# Reshaping a minibinder against a rhodanese domain-containing protein

A tyrosine stands on a helix near the start of the target, a rhodanese domain-containing protein from Obtectomera. Its ring offers a surface for packing and its hydroxyl a partner for hydrogen bonds, while its neighbors mix branched hydrocarbon side chains with positive charges.

Target sequence: MSILRTIIRKYSKMADPARVVKFYDMLKYIHEPTKVIIDVRNPDEFKEGNIPTSKNIPVGVIREALSMTEEVFKKTYLNEKPLESAEIIFYCKSGKRATVALEHALELGYSKSKVYIGSYDDWSTH

The starting binder, a helical protein of 92 residues: SESFRKGLSALYLFASGIFTEEEYNEVVSALEEAAKTGGEAEQLDSVVFYIVKLLEPEHQQIFFEAMEKVDENTSYEEIEEIVLKAVKKIKQ

In silico complex, binder last:
Amino acid sequence: MSILRTIIRKYSKMADPARVVKFYDMLKYIHEPTKVIIDVRNPDEFKEGNIPTSKNIPVGVIREALSMTEEVFKKTYLNEKPLESAEIIFYCKSGKRATVALEHALELGYSKSKVYIGSYDDWSTH
Amino acid sequence: SESFRKGLSALYLFASGIFTEEEYNEVVSALEEAAKTGGEAEQLDSVVFYIVKLLEPEHQQIFFEAMEKVDENTSYEEIEEIVLKAVKKIKQ
């Protein structure tokens, strides 16, 4: 399988409009306790500004984090691990890292996962 | 690698046919930034990401279908034919 074809199939699956979150959706979601918002930027970026209610899990460890048992996750992140049925919305700075995180989450069975494609760049300029 | 060069050629030809000069430069900048820390797969991934981000939603399927036809065995003449057909379809 070519490098390009592999990448294209990934983005074809993730470009589903049902998985893309826009700014005005995010404005609603920050008020919904059932939405799990995850910032996959590095901690320094998160500390300098983030979307309300979001938790920081860097993209480099997202697959490991979601593969943990509930007990290990809670001890590591001091939060409950999202259920597989959870609606997780990933964001980062520009959307690229969030798309990688979405890929990992979908592969691990978090089938309701979505991406805020405009991410913090979009959030911070509105 | 040949897979990388052909993939990149197809992506750049498509982007040059669809986007403004400024938008095309964003795609090139995405490759340059990815090249600082990533290999061929990460570089192509970044280019595809920015193309998809810039495309109108109704054009994304045309782009995906065209790129699915390109691999290391696709001649550069075939790449040009595939890509220009997709560009023409988007612009009609």

All structures and binding outcomes described here are predicted by computation, and none has been measured.

The binder's third and fourth helices lie against target Ile7, Ile8 and Tyr11, and the third also reaches target Ser94, Lys96 and Ile117. Each trial makes one or more replacements in the baseline, meaning the best binder so far, and is compared with it.

## Aspartate 45 to glutamate

Binder Asp45 rests against target Ile7, forms a salt bridge with target Lys10, and both packs and hydrogen-bonds with target Tyr11. Swapped into the baseline, glutamate is predicted to impair binding, and it is set aside.

The variant has no reliably modelled position on the target, so contacts cannot explain the cost of one extra methylene group.

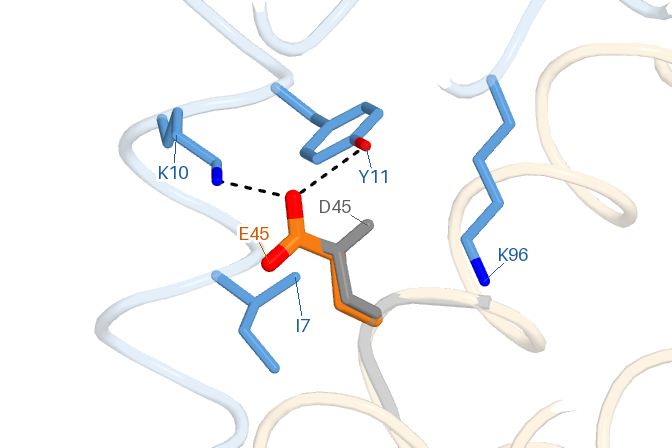
Aspartate 45 to glutamate, with the old side chain in gray, the new one in orange, and target Ile7, Lys10, Tyr11 and Lys96 in blue. Here and below, any dashes link polar atoms that lie close in one sampled model; the description keeps to bonds found in a majority of the models.

## Aspartate 45 to glutamate, lysine 53 to tyrosine, glutamine 60 to leucine, glutamate 68 to methionine

The same replacement now has three companions. Binder Lys53 hydrogen-bonds to the backbone of target Ser94, Gln60 grazes target Ala15, and Glu68 forms salt bridges with target Arg5 and Arg9. The predicted binding outlook is positive, and all four replacements enter the baseline.

Glu45 keeps the aspartate's contacts. Tyr53 lies against target Ile117, Gly118 and Asp122, hydrogen-bonding to the last and, through its backbone, to target Lys22. Leu60 meets target Met14, while Met68 gives up the salt bridges and packs against target Arg5 and Ile8. Binder Pro57 also settles onto target Pro17, Val20 and Lys22. The broader footprint may explain the gain, though no single replacement can claim it.

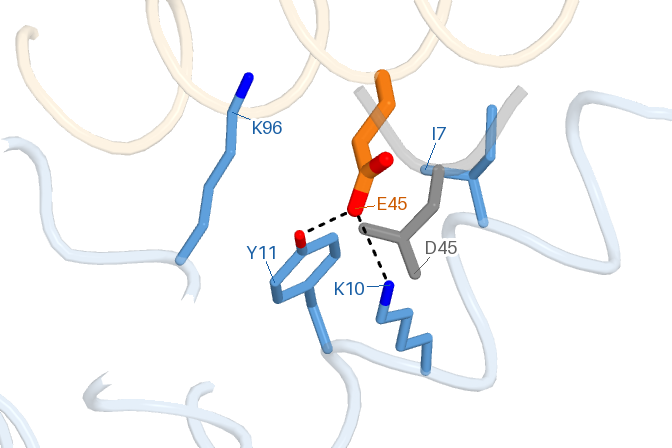
Aspartate 45 to glutamate, beside target Ile7, Lys10, Tyr11 and Lys96.

## Glutamate 45 to lysine, leucine 54 to aspartate, leucine 60 to phenylalanine, phenylalanine 64 to tyrosine

Binder Glu45 pairs with target Lys10, Leu54 brushes target Lys22, and Leu60 touches target Met14. Phe64 nestles among target Ile8, Tyr11, Ser12, Met14 and Ala15. Once these replacements are made, the binder is expected to grip far more loosely than the baseline, which stays.

No dependable complex emerges. Repulsion between Lys45 and target Lys10 is one plausible contributor.

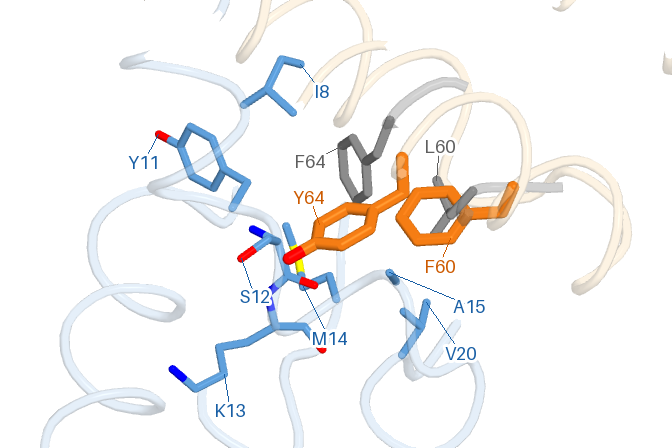
Phenylalanine 64 to tyrosine and leucine 60 to phenylalanine, overlaid on the baseline's pose near target Ile8, Tyr11, Met14 and Val20.

## Glycine 7 to glutamate, tyrosine 53 to lysine

Binder Gly7 scarcely reaches target Leu4, whereas Tyr53 packs and hydrogen-bonds with target Asp122. The pair of replacements is computed to be unfavorable and is dropped.

Glu7 gains hydrogen bonds to target Ser2 and the backbone of target Leu4, but Lys53 loses target Asp122, and binder Ser3 leaves target Ile3. Despite its complementary charge, lysine forms no salt bridge with that aspartate, suggesting that the tyrosine's shape matters.

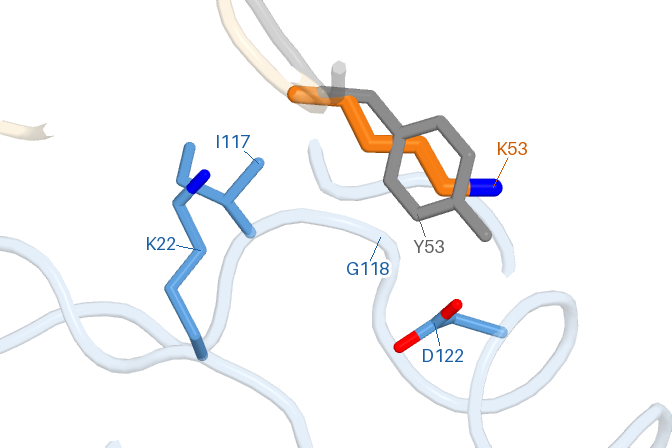
Tyrosine 53 to lysine, with target Lys22, Ile117, Gly118 and Asp122.

## Phenylalanine 49 to alanine, glutamine 61 to phenylalanine

Binder Phe49 spans target Tyr11, Ser94, Gly95, Lys96 and Ile117, while Gln61 skims target Ala15. Introduced together, the replacements greatly impair predicted binding and are discarded.

Ala49 reaches only target Tyr11, and Phe61 finds no lasting partner. A methyl group probably leaves a gap where the ring joined separate parts of the target, although Phe61 may share the blame.

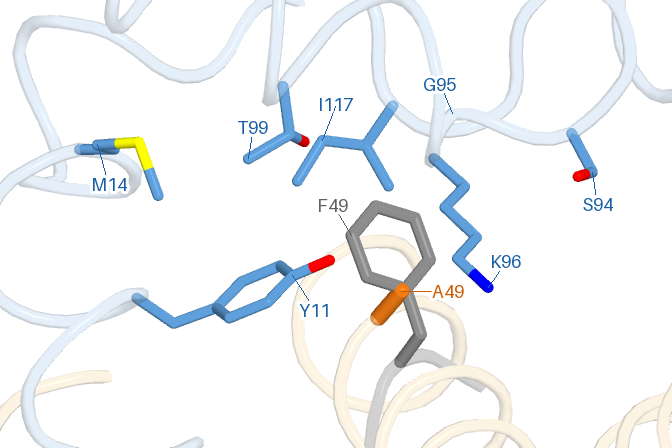
Phenylalanine 49 to alanine, among target Tyr11, Ser94, Gly95, Lys96 and Ile117.

## Phenylalanine 4 to serine, glutamate 40 to isoleucine, glutamate 45 to glutamine, leucine 55 to histidine

Binder Phe4 and Glu40 lightly touch target Ile3, Glu45 pairs with target Lys10, and the Leu55 backbone hydrogen-bonds to target Lys22. The computed outlook is strongly negative, so the baseline stands.

The variant's placement is uncertain. Neutral glutamine cannot form the salt bridge, but its effect is inseparable from the others.

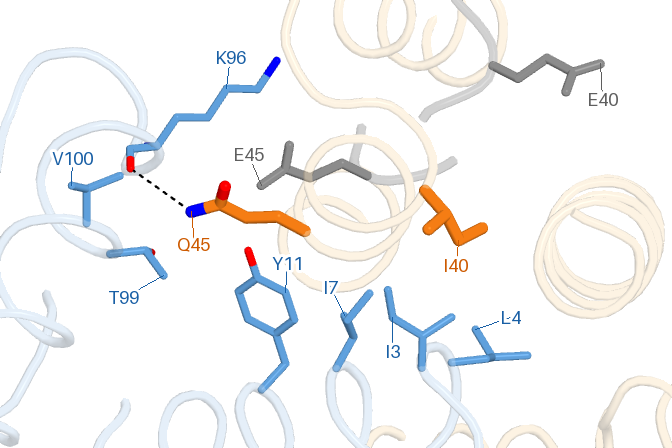
Glutamate 45 to glutamine and glutamate 40 to isoleucine, near target Ile3, Ile7, Tyr11 and Lys96.

## Glutamate 40 to aspartate, tyrosine 53 to glutamate, glutamate 58 to aspartate, glutamine 61 to serine

Binder Tyr53 covers target Ile117, Gly118 and Asp122. Glu40, Glu58 and Gln61 only graze target Ile3, Pro17 and Ala15, respectively. With these replacements, the binder is predicted to hold more loosely than the baseline, and none is kept.

Glu53 retains the backbone bond to target Lys22 but loses target Ile117 and Asp122. Trading a ring for a negative charge near an aspartate plausibly contributes.

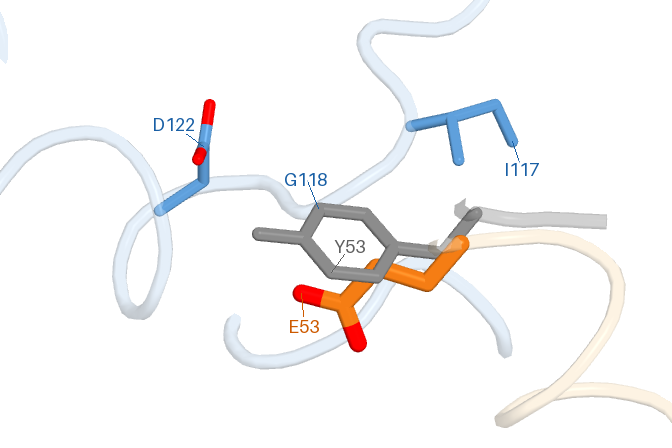
Tyrosine 53 to glutamate, facing target Ile117, Gly118 and Asp122.

## Phenylalanine 49 to methionine

Binder Phe49 sits between target Tyr11, Ile117 and the stretch from Ser94 to Lys96. Methionine here is predicted to be highly favorable, and it joins the baseline.

Met49 keeps target Tyr11, Gly95 and Lys96 while releasing target Ser94 and Ile117, and binder Glu45 now also leans on target Lys96. Because the replacement comes alone, the credit is clear. A flexible hydrophobic chain may fit this junction more comfortably than a rigid ring while filling space that alanine cannot.

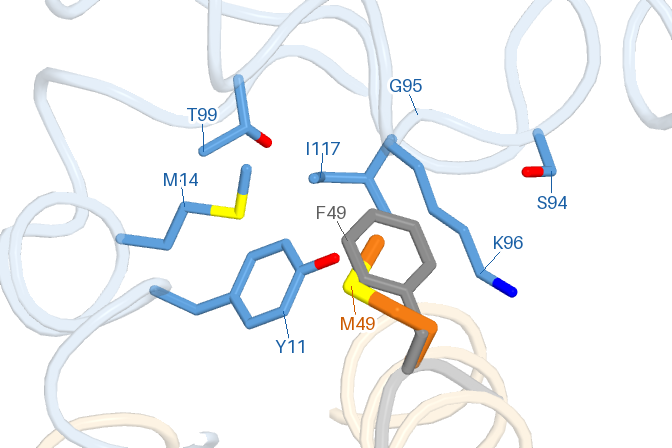
Phenylalanine 49 to methionine, among target Tyr11, Ser94, Gly95, Lys96 and Ile117.

## Phenylalanine 64 to tyrosine

Binder Phe64 contacts target Ile8, Tyr11, Ser12, Met14 and Ala15. Swapped into the baseline, tyrosine sharply impairs modelled binding and is rejected.

Tyr64 gains a hydrogen bond to the backbone of target Tyr11 and loses target Met14. The new bond probably fails to repay the cost of stripping water from the hydroxyl and accommodating it in a largely nonpolar site.

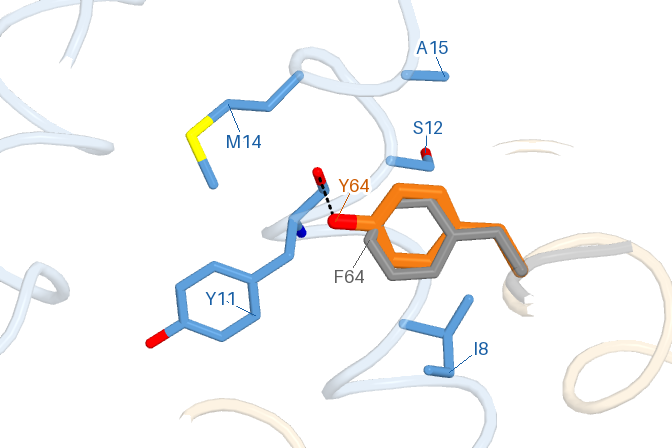
Phenylalanine 64 to tyrosine, against target Ile8, Tyr11, Ser12, Met14 and Ala15.

## Phenylalanine 64 to valine

The same ring, lying along the target helix from Ile8 to Ala15, now gives way to a small branched side chain. The predicted outlook is strongly negative, and Phe64 stays.

Val64 reaches only target Ile8 and Ser12. Together with the tyrosine result, this suggests that the site needs both bulk and a nonpolar tip.

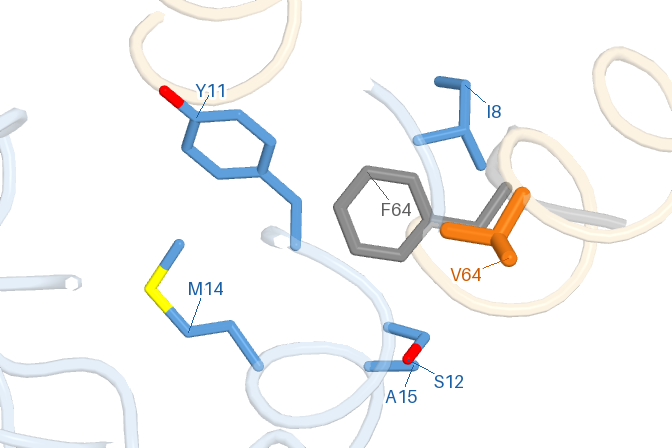
Phenylalanine 64 to valine, against target Ile8, Tyr11, Ser12, Met14 and Ala15.

## Leucine 44 to glutamate, glutamate 45 to proline, valine 52 to glutamate, leucine 54 to alanine

Binder Leu44 and Val52 touch target Ile3 and Ile117, respectively. Glu45 bonds to target Lys10 and Tyr11, and Leu54 brushes target Lys22. Once all four are replaced, the expected grip is far looser, and the baseline is retained.

No convincing arrangement is found. Proline may distort the third helix, and the new carboxylates are poor partners for isoleucines.

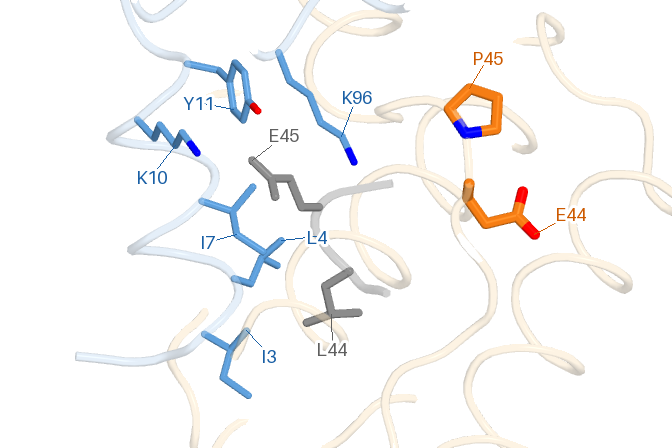
Glutamate 45 to proline and leucine 44 to glutamate, overlaid on the baseline's pose near target Ile3, Ile7, Lys10 and Tyr11.

## Valine 48 to serine, leucine 55 to valine, methionine 67 to phenylalanine, methionine 68 to tryptophan

Binder Val48, Met67 and Met68 gather around target Ile8, while the Leu55 backbone bonds to target Lys22. This set is computed to be very unfavorable and is left behind.

The docking is too uncertain to interpret. Serine may remove useful nonpolar surface while the rings crowd the target helix.

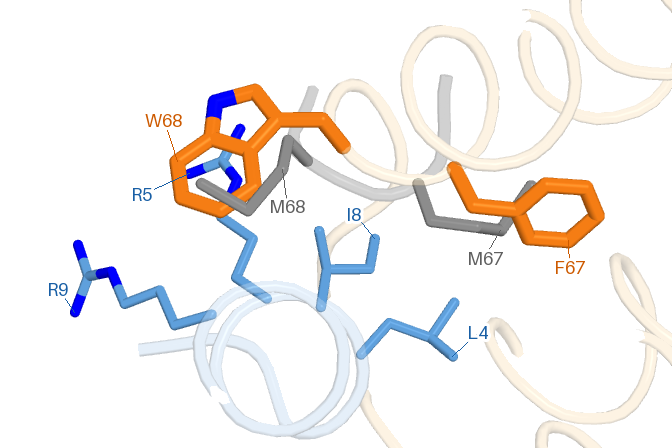
Methionine 68 to tryptophan and methionine 67 to phenylalanine, with target Leu4, Arg5, Ile8 and Arg9.

## Alanine 41 to glycine, leucine 44 to asparagine, glutamate 45 to arginine, valine 52 to asparagine

Binder Ala41 skims target Ile3 and Ile7, Leu44 and Val52 meet target isoleucines, and Glu45 contacts target Lys10 and Lys96. Placed in the baseline, the replacements severely impair predicted binding and are not adopted.

Again there is no trustworthy complex. Arginine near two lysines, polar amides facing isoleucines and a helix-loosening glycine could each contribute.

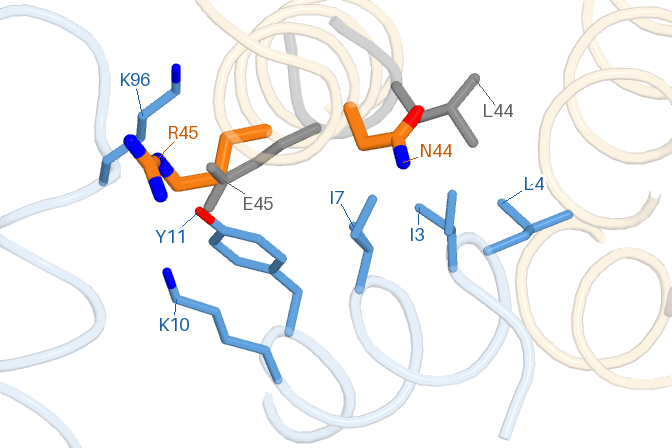
Glutamate 45 to arginine and leucine 44 to asparagine, overlaid on the baseline's pose near target Ile3, Lys10, Tyr11 and Lys96.

## Alanine 41 to leucine, leucine 60 to alanine

Binder Ala41 lies at the fringe of target Ile3 and Ile7, and in this baseline Leu60 only grazes target Met14, Ala15 and Val20. The modelled outlook is strongly negative, so neither replacement is kept.

Leu41 gains packing against target Ile7, and Ala60 just reaches target Pro17. Elsewhere, binder Ser46 and Tyr53 lose hydrogen bonds to target Lys96 and Lys22, respectively, and Val52 leaves target Ile117. Changes at the rim may therefore shift how the whole binder sits.

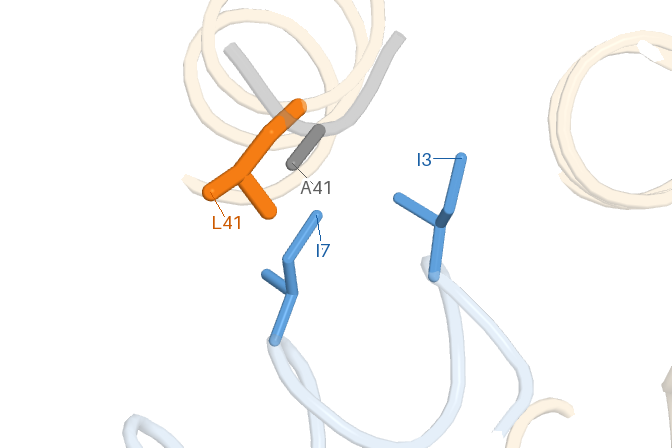
Alanine 41 to leucine, beside target Ile3 and Ile7.

## Glutamate 72 to glutamine

Binder Glu72, in a loop, makes glancing contact with target Ser2. With glutamine there, the binder is predicted to grip about as tightly as the baseline, which remains unchanged.

Gln72 touches that serine just as lightly, so the charge seems to matter little.

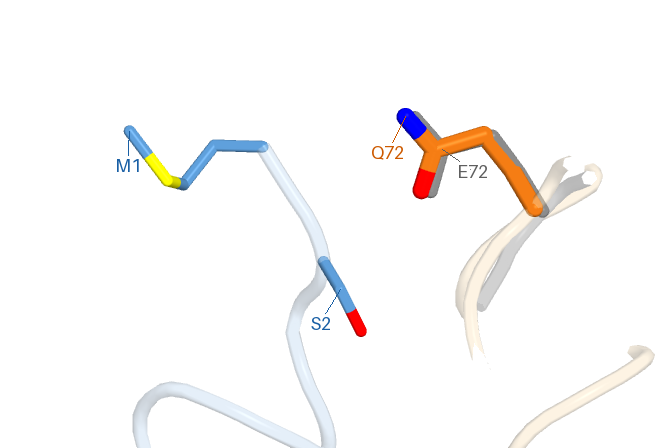
Glutamate 72 to glutamine, near target Met1 and Ser2.

## Serine 46 to aspartate, valine 52 to isoleucine

Binder Ser46 hydrogen-bonds to target Lys96, and Val52 rests on target Ile117. The prediction for this pair is favorable, and both replacements are carried forward.

Asp46 forms a salt bridge with target Lys96, although binder Met49 loses its contact there. Ile52 keeps target Ile117 and extends to target Tyr11. Charge pairing, fuller packing or both could account for the gain.

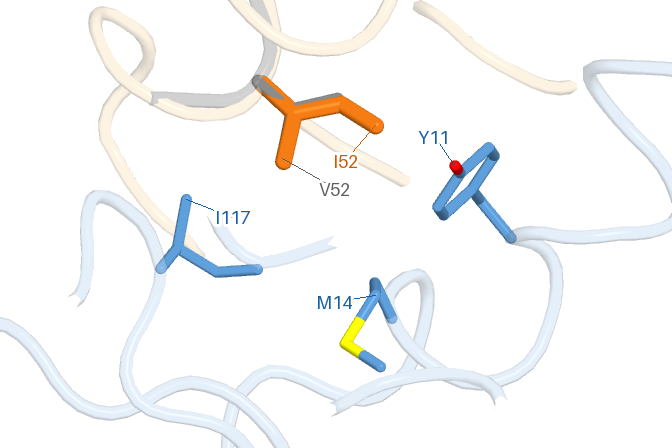
Valine 52 to isoleucine, with target Tyr11, Met14 and Ile117.

## What this target wants from a binder

The best design overall carries Glu45, Asp46, Met49, Ile52, Tyr53, Leu60 and Met68. Its interface is confidently modelled, and its predicted binding is far better than the starting binder's.

Final sequence: SESFRKGLSALYLFASGIFTEEEYNEVVSALEEAAKTGGEAEQLEDVVMYIIYLLEPEHLQIFFEAMMKVDENTSYEEIEEIVLKAVKKIKQ

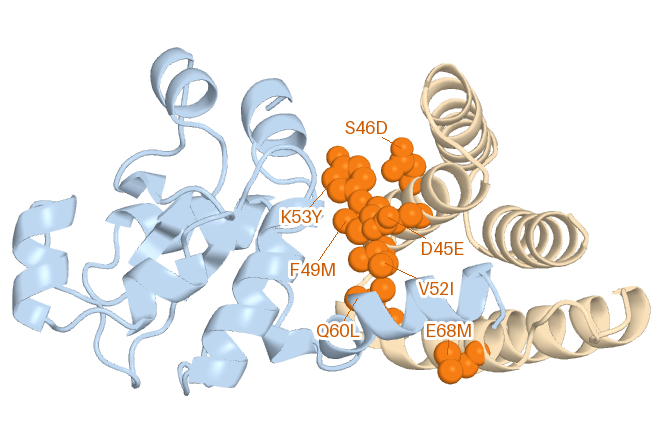
The final complex, with the target in pale blue, the binder in pale orange, and side chains that differ from the start as orange spheres.

The predictions favor a hydrophobic face fitted to the target's first helix and the neighboring surface. The clearest preferences, isolated by single replacements, are flexible methionine at binder position 49 and phenylalanine at 64. Combined replacements support, less directly, nonpolar side chains at 44, 48, 52, 60, 67 and 68.

Around this face, they favor acidic residues at binder positions 45 and 46, opposite target Lys10 and Lys96, and tyrosine at 53, reaching target Asp122. Context matters, since Glu45 is unfavorable alone yet belongs to an improved combination.

The predictions argue against shrinking position 64 or adding a hydroxyl to it. More tentatively, they discourage a small residue at 49, positive charge or proline at 45, and polar groups facing the target's isoleucines. Across these trials, how well a side chain suits its site appears to matter more than how many neighbors it touches.